# Changes to an antibody Fv directed at a YCII-related protein

The target was a YCII-related domain-containing protein from Micrococcales, possibly a single domain of it.

Target sequence: MIVVECAFTDHPSRLELRPRHRELLAELKEEGVLVDAGPFPDGTGSICVFSADQERVDEALAADPYFSCEGVRVVAVRQVDALFGT

Starting Fv: VH: EVQLVESGGGLMRPGGSLKLSCAASGFHFDVFFLSWVRQTPEKRLEWVAYIFDPTDSKYYADTEKGRFTISRDNAKNTLYLQLSSLKIEDTAMYYCVRFSKSDVSGGYWGQGTSVTVSS VL: DIKMTQSPSSMYASLGERVTFTCKASQDIKGFLSWFQQRPGKSPKTLIYRTSNLQDGVPSRFSGSGSGQDYSLTISSLEYEDMGVYFCLQDYRASATFGGGTKLELK

The site was largely helical, running from the acidic Glu55, Asp58 and Glu59 to a less polar stretch around Leu61, Ala62, Ala63 and Pro65. Heavy- and light-chain residues carry the prefixes H: and L:, target residues carry none, and numbering is sequential along each chain. All structures and effects were computed, not measured. Each candidate was built on and compared with the incumbent, the best design so far.

## H:Tyr59→Leu

With H:Tyr59→Leu, predicted binding went down. In CDR-H2, the tyrosine had lain against Glu55 and hydrogen-bonded to its backbone and to Asp58. The candidate could not be placed reliably, perhaps because leucine has no polar group for these bonds.

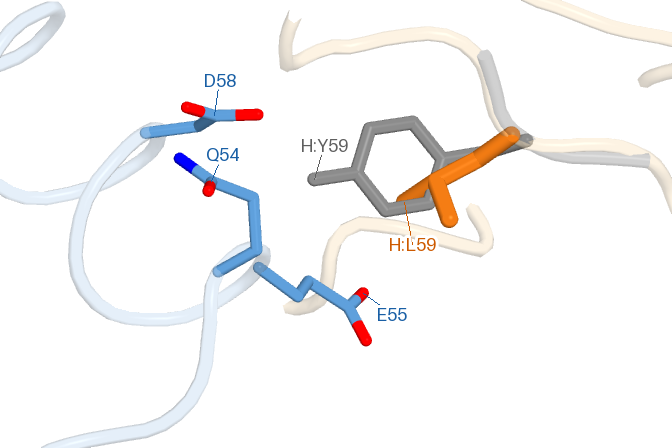
H:Tyr59→Leu overlaid on the earlier pose near Glu55 and Asp58, with the old side chain gray, the new one orange and target residues blue. Dashes in these pictures mark polar contacts in a single prediction; the description keeps to bonds found in a majority of the models.

## H:Phe52→Asp/L:Ser95→Asn

Modelled binding after H:Phe52→Asp/L:Ser95→Asn was reduced. The CDR-H2 phenylalanine had rested on Asp58, Leu61 and Ala62, while the CDR-L3 serine only grazed Glu55. No dependable pose emerged. A carboxylate near Asp58 may have been repelled, but the changes were not separated.

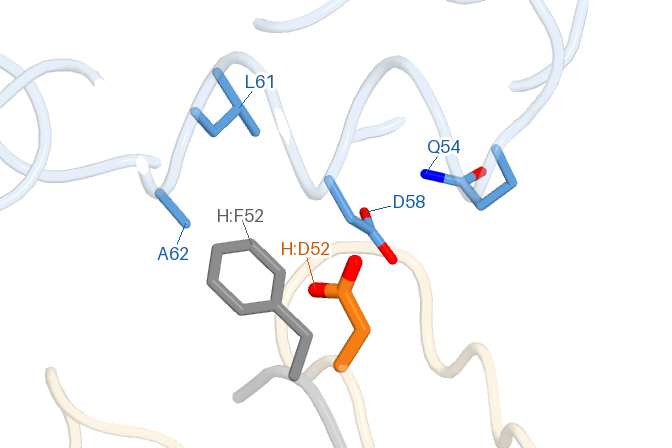
H:Phe52→Asp overlaid near Asp58, Leu61 and Ala62.

## H:Phe52→Asn

A candidate carrying H:Phe52→Asn was expected to hold the target more weakly. Its placement was uncertain even without an added charge, suggesting that a small polar side chain could not replace the ring over Leu61 and Ala62.

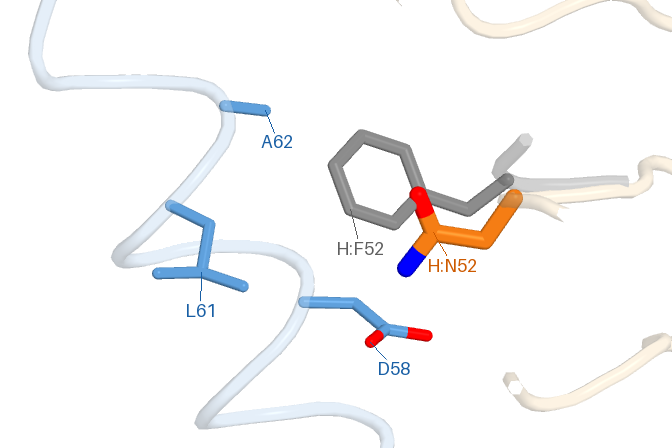
H:Phe52→Asn overlaid near Asp58, Leu61 and Ala62.

## H:Pro54→Tyr/L:Arg93→Asn

Making H:Pro54→Tyr/L:Arg93→Asn lowered predicted binding. The CDR-H2 proline had brushed Val74 and Val77, and the CDR-L3 arginine had formed salt bridges with Glu55 and Glu59. The new pose was unresolved. Lost charge pairing and an altered loop shape were both plausible causes.

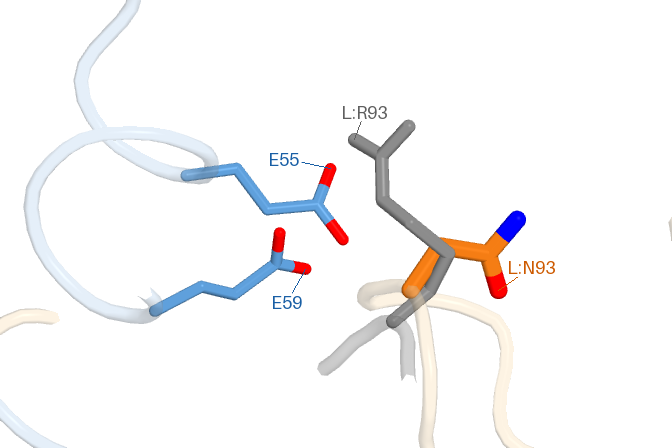
L:Arg93→Asn overlaid near Glu55 and Glu59.

## H:Ser102→Asn

Computed binding after H:Ser102→Asn was improved. The CDR-H3 serine had scarcely reached Ala62, Ala63 and Pro65, whereas asparagine settled against Ala63 and Pro65. The longer, neutral side chain probably filled space at this edge. The candidate became the incumbent.

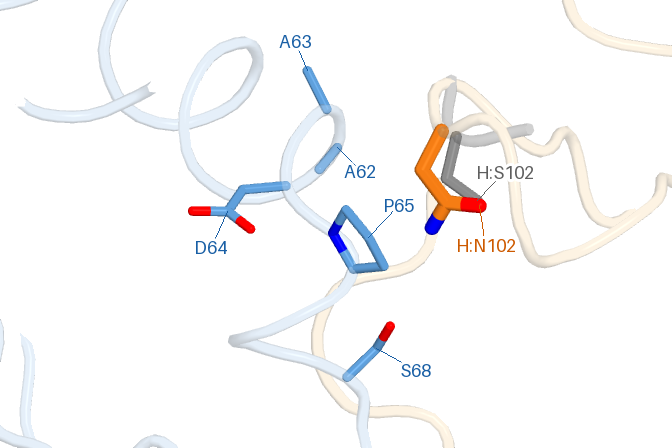
H:Ser102→Asn beside Ala62, Ala63 and Pro65.

## H:Phe52→Tyr

With H:Phe52→Tyr, the target was predicted to be held far more weakly. Tyrosine retained the ring that had covered Asp58, Leu61 and Ala62, yet no reliable pose was found. The contacts did not explain so large an effect from an added hydroxyl.

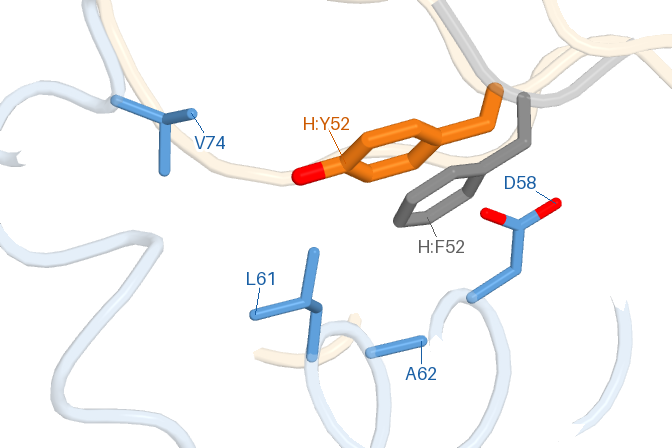
H:Phe52→Tyr overlaid near Asp58, Leu61 and Ala62.

## H:His28→Asp/H:Val31→Ala

When H:His28→Asp/H:Val31→Ala was introduced, predicted binding fell sharply. In the incumbent's CDR-H1, the histidine had lightly touched Arg73 and the valine had leaned on Phe67. The candidate lacked a trustworthy placement. Shortening the valine may have removed useful nonpolar contact, although neither change was tested alone.

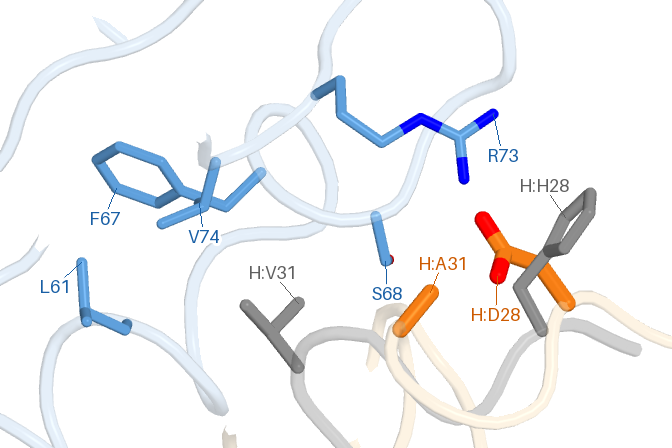
H:His28→Asp/H:Val31→Ala overlaid near Phe67 and Arg73.

## H:Ser57→Arg

Modelled binding after H:Ser57→Arg was weaker. The CDR-H2 serine had hydrogen-bonded to Asp58. Arginine offered a complementary charge but yielded no convincing pose, possibly because it was too long for a spot suited to a small hydroxyl.

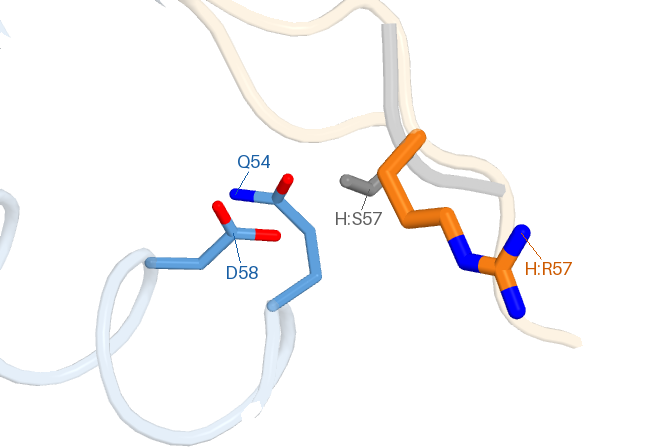
H:Ser57→Arg overlaid near Gln54 and Asp58.

## H:Val31→Glu/H:Phe32→Asn

A much looser hold on the target was predicted for H:Val31→Glu/H:Phe32→Asn. The valine had contacted Phe67, and the phenylalanine had skimmed Ser68. The complex could not be modelled with confidence. Making both residues polar may have spoiled the packing or shape of CDR-H1.

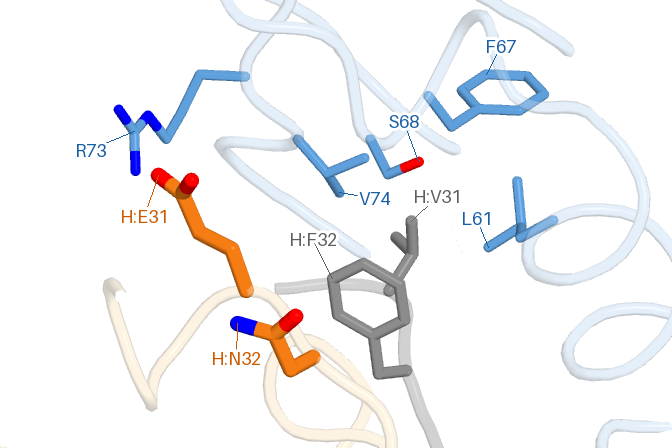
H:Val31→Glu/H:Phe32→Asn overlaid near Phe67 and Ser68.

## H:Asp103→Thr

With H:Asp103→Thr, computed binding declined. The CDR-H3 aspartate had made only marginal contact with Pro65, and the threonine's position was uncertain. The contacts offered no clear explanation.

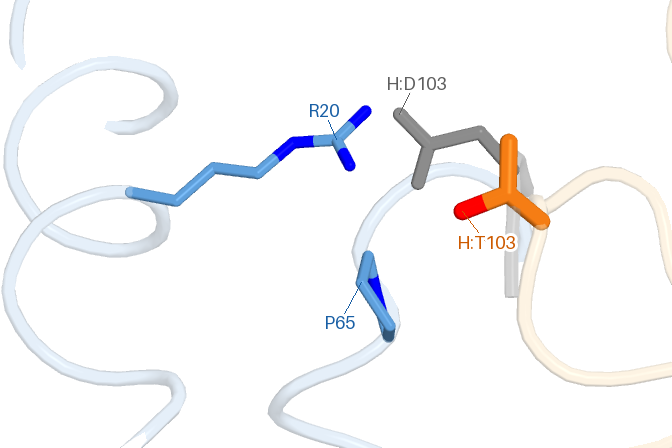
H:Asp103→Thr with Arg20 and Pro65.

## H:Asp30→Ser/H:Pro54→Arg

Predicted binding after H:Asp30→Ser/H:Pro54→Arg was greatly reduced. The CDR-H1 aspartate had formed a salt bridge with Arg73, and the proline had sat at the fringe of Val74 and Val77. No firm pose resulted. Removing the charge pair or putting a long cation beside the valines could each have contributed.

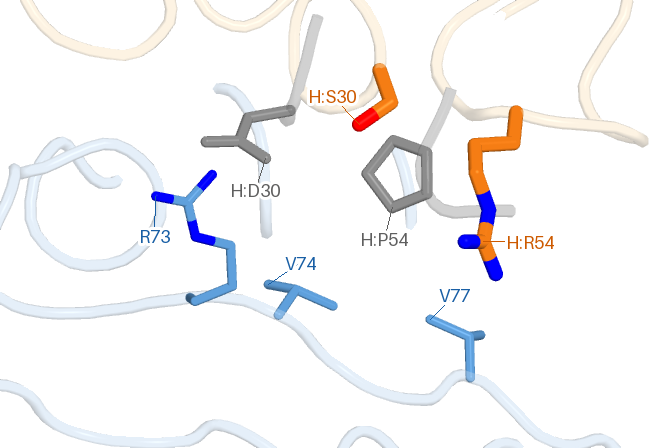
H:Asp30→Ser/H:Pro54→Arg overlaid near Arg73, Val74 and Val77.

## H:Phe52→Tyr/H:Lys101→Arg

With H:Phe52→Tyr/H:Lys101→Arg, the target was expected to be held more tightly. Tyrosine covered Asp58, Leu61 and Ala62, as phenylalanine had. In CDR-H3, arginine kept the lysine's contact with Ala62 and also reached Glu59, lying against it and hydrogen-bonding to its backbone. Elsewhere, H:His28 gained packing and a hydrogen bond with Glu70, and H:Asp103 formed a salt bridge with Arg20.

Because the tyrosine alone had fared poorly on the same incumbent, arginine apparently made the pair viable, perhaps through the reach of its guanidinium group. Whether it would have helped alone was untested. Both changes were carried forward.

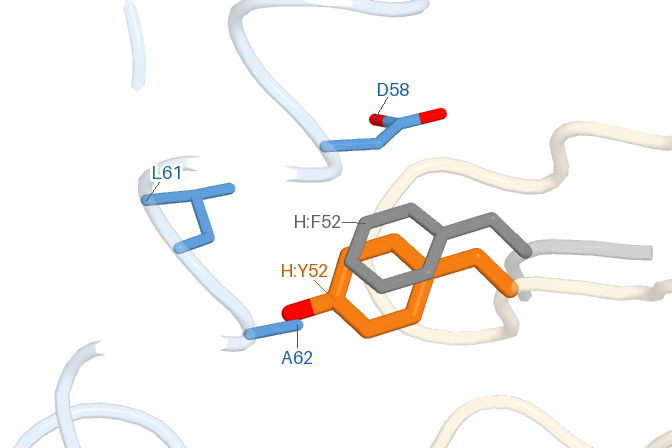
H:Phe52→Tyr against Asp58, Leu61 and Ala62.

## H:Ser57→Asp/H:Val104→Met

Introducing H:Ser57→Asp/H:Val104→Met cut predicted binding substantially. The serine had bonded to Asp58, and the CDR-H3 valine had rested on Pro65. The candidate had no dependable placement. An acid facing Asp58 was a likely liability, but the longer methionine may also have fitted badly.

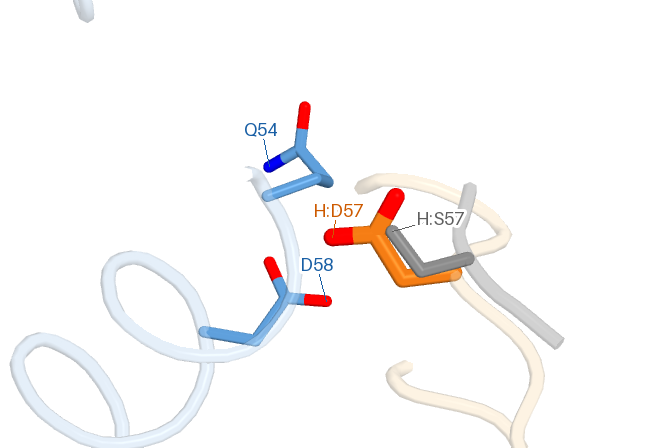
H:Ser57→Asp overlaid near Gln54 and Asp58.

## L:Ala94→Ile

Modelled binding after L:Ala94→Ile was stronger. This CDR-L3 position kept its packing and backbone hydrogen bond with Glu59, and isoleucine extended the contact to Glu55, plausibly along the glutamate's nonpolar carbons. The gain came despite the loss of the salt bridges from H:Asp30 to Arg73 and from H:Asp103 to Arg20. This candidate became the incumbent.

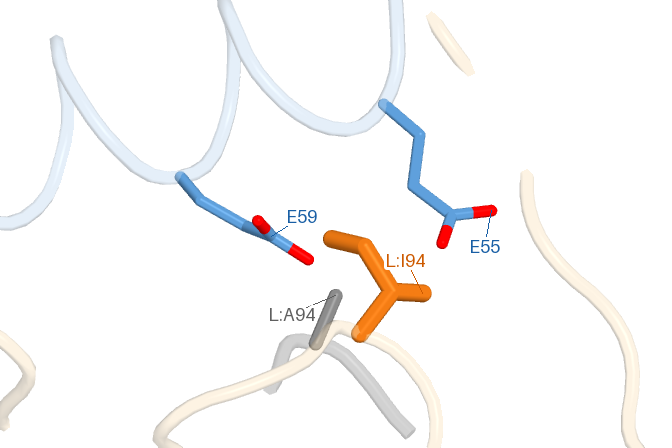
L:Ala94→Ile beside Glu55 and Glu59.

## H:Val31→Ser/H:Tyr59→Arg

H:Val31→Ser/H:Tyr59→Arg was predicted to loosen the hold on the target considerably. Serine preserved the contact that valine now made with Ser68. Arginine stayed against Glu55 and formed a salt bridge with it, but lost the tyrosine's packing and hydrogen bond with Asp58. The new charge pair apparently could not compensate, though the serine may have shared responsibility.

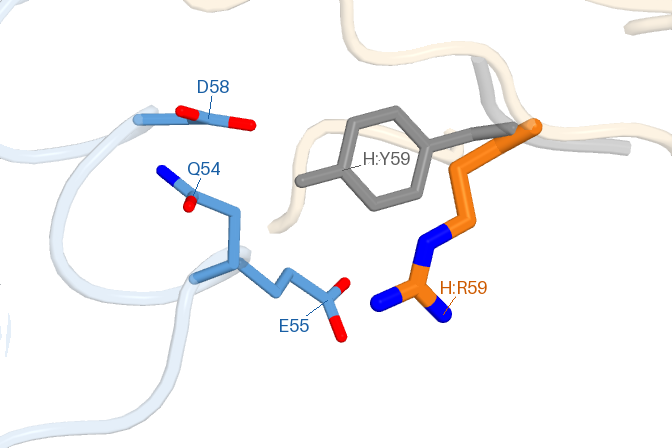
H:Tyr59→Arg with Gln54, Glu55 and Asp58.

## H:Tyr59→Asp

With H:Tyr59→Asp, computed binding dropped steeply. The tyrosine had spanned Glu55 and Asp58, and no credible pose was obtained without it. Aspartate presumably lacked the reach and brought negative charge to an already acidic patch.

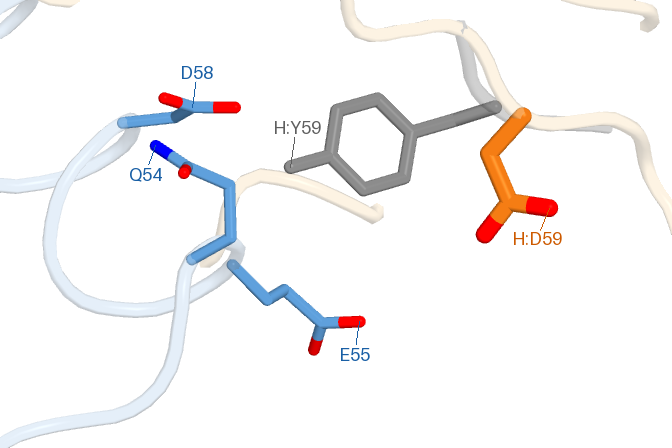
H:Tyr59→Asp overlaid near Glu55 and Asp58.

## H:Tyr59→Phe

Predicted binding after H:Tyr59→Phe was much reduced, and the pose was again uncertain. Only the hydroxyl had been removed, suggesting that its hydrogen bond to Asp58 mattered and that a ring alone was insufficient.

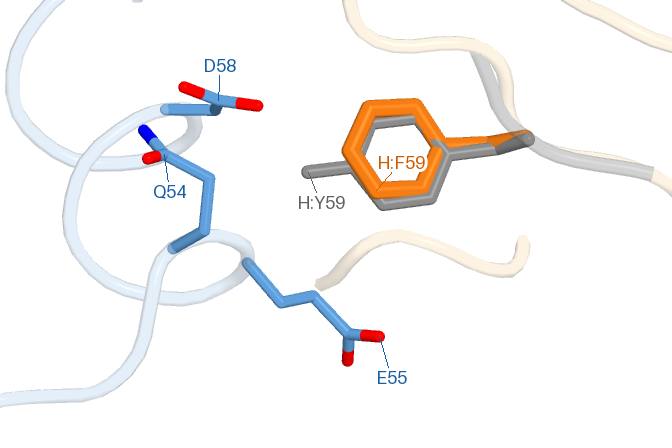
H:Tyr59→Phe overlaid near Glu55 and Asp58.

## H:Ser105→Arg

With H:Ser105→Arg, the target was expected to be held far less tightly. The CDR-H3 serine had just touched Ser68. Arginine found no consistent partner, and the neighboring H:Val104 lost its contact with Pro65, so the added bulk may have disturbed the loop.

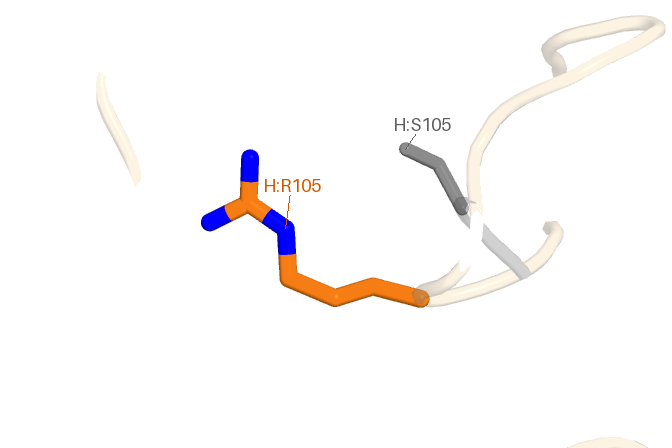
H:Ser105→Arg with the old binder overlaid on the new pose and no target residue close enough to be drawn.

## The final design and the target's preferences

The best design combined H:Phe52→Tyr/H:Lys101→Arg/H:Ser102→Asn/L:Ala94→Ile. It had a confidently modelled interface and was predicted to bind far better than the starting Fv.

Final Fv: VH: EVQLVESGGGLMRPGGSLKLSCAASGFHFDVFFLSWVRQTPEKRLEWVAYIYDPTDSKYYADTEKGRFTISRDNAKNTLYLQLSSLKIEDTAMYYCVRFSRNDVSGGYWGQGTSVTVSS VL: DIKMTQSPSSMYASLGERVTFTCKASQDIKGFLSWFQQRPGKSPKTLIYRTSNLQDGVPSRFSGSGSGQDYSLTISSLEYEDMGVYFCLQDYRISATFGGGTKLELK

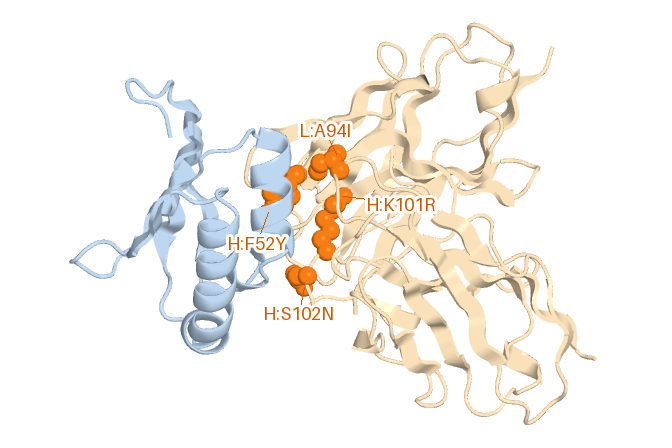
The final complex, with the target pale blue, the binder pale orange and the side chains that differ from the start as orange spheres.

The predictions favored neutral hydroxyl groups around Asp58, supplied by H:Thr55, H:Ser57 and H:Tyr59, the last of which tolerated no tested replacement. Over Leu61 and Ala62 they favored an aromatic ring at H:52, with tyrosine succeeding only alongside H:Arg101. That arginine touched only Ala62 in the final model, leaving the importance of its bond to Glu59 uncertain.

Modest added bulk was favored at H:Asn102, against Ala63 and Pro65, and at L:Ile94, against Glu55 and Glu59. L:Arg93 supplied a salt bridge to Glu59, despite lying near the like-charged Arg56. At the periphery, H:Val104 met Pro65, H:Val31 and H:Phe32 met Ser68, H:Pro54 met Val74, and H:His28 bonded to Glu70, although changes to these residues were tested only in pairs.

The predictions argued against acids facing Glu55 or Asp58, small polar residues at H:52, and removal of the H:Tyr59 hydroxyl. They also disfavored adding arginine simply because the site was acidic: it was retained only where it replaced a lysine, and candidates carrying it at H:54, H:57, H:59 or H:105 all fell behind.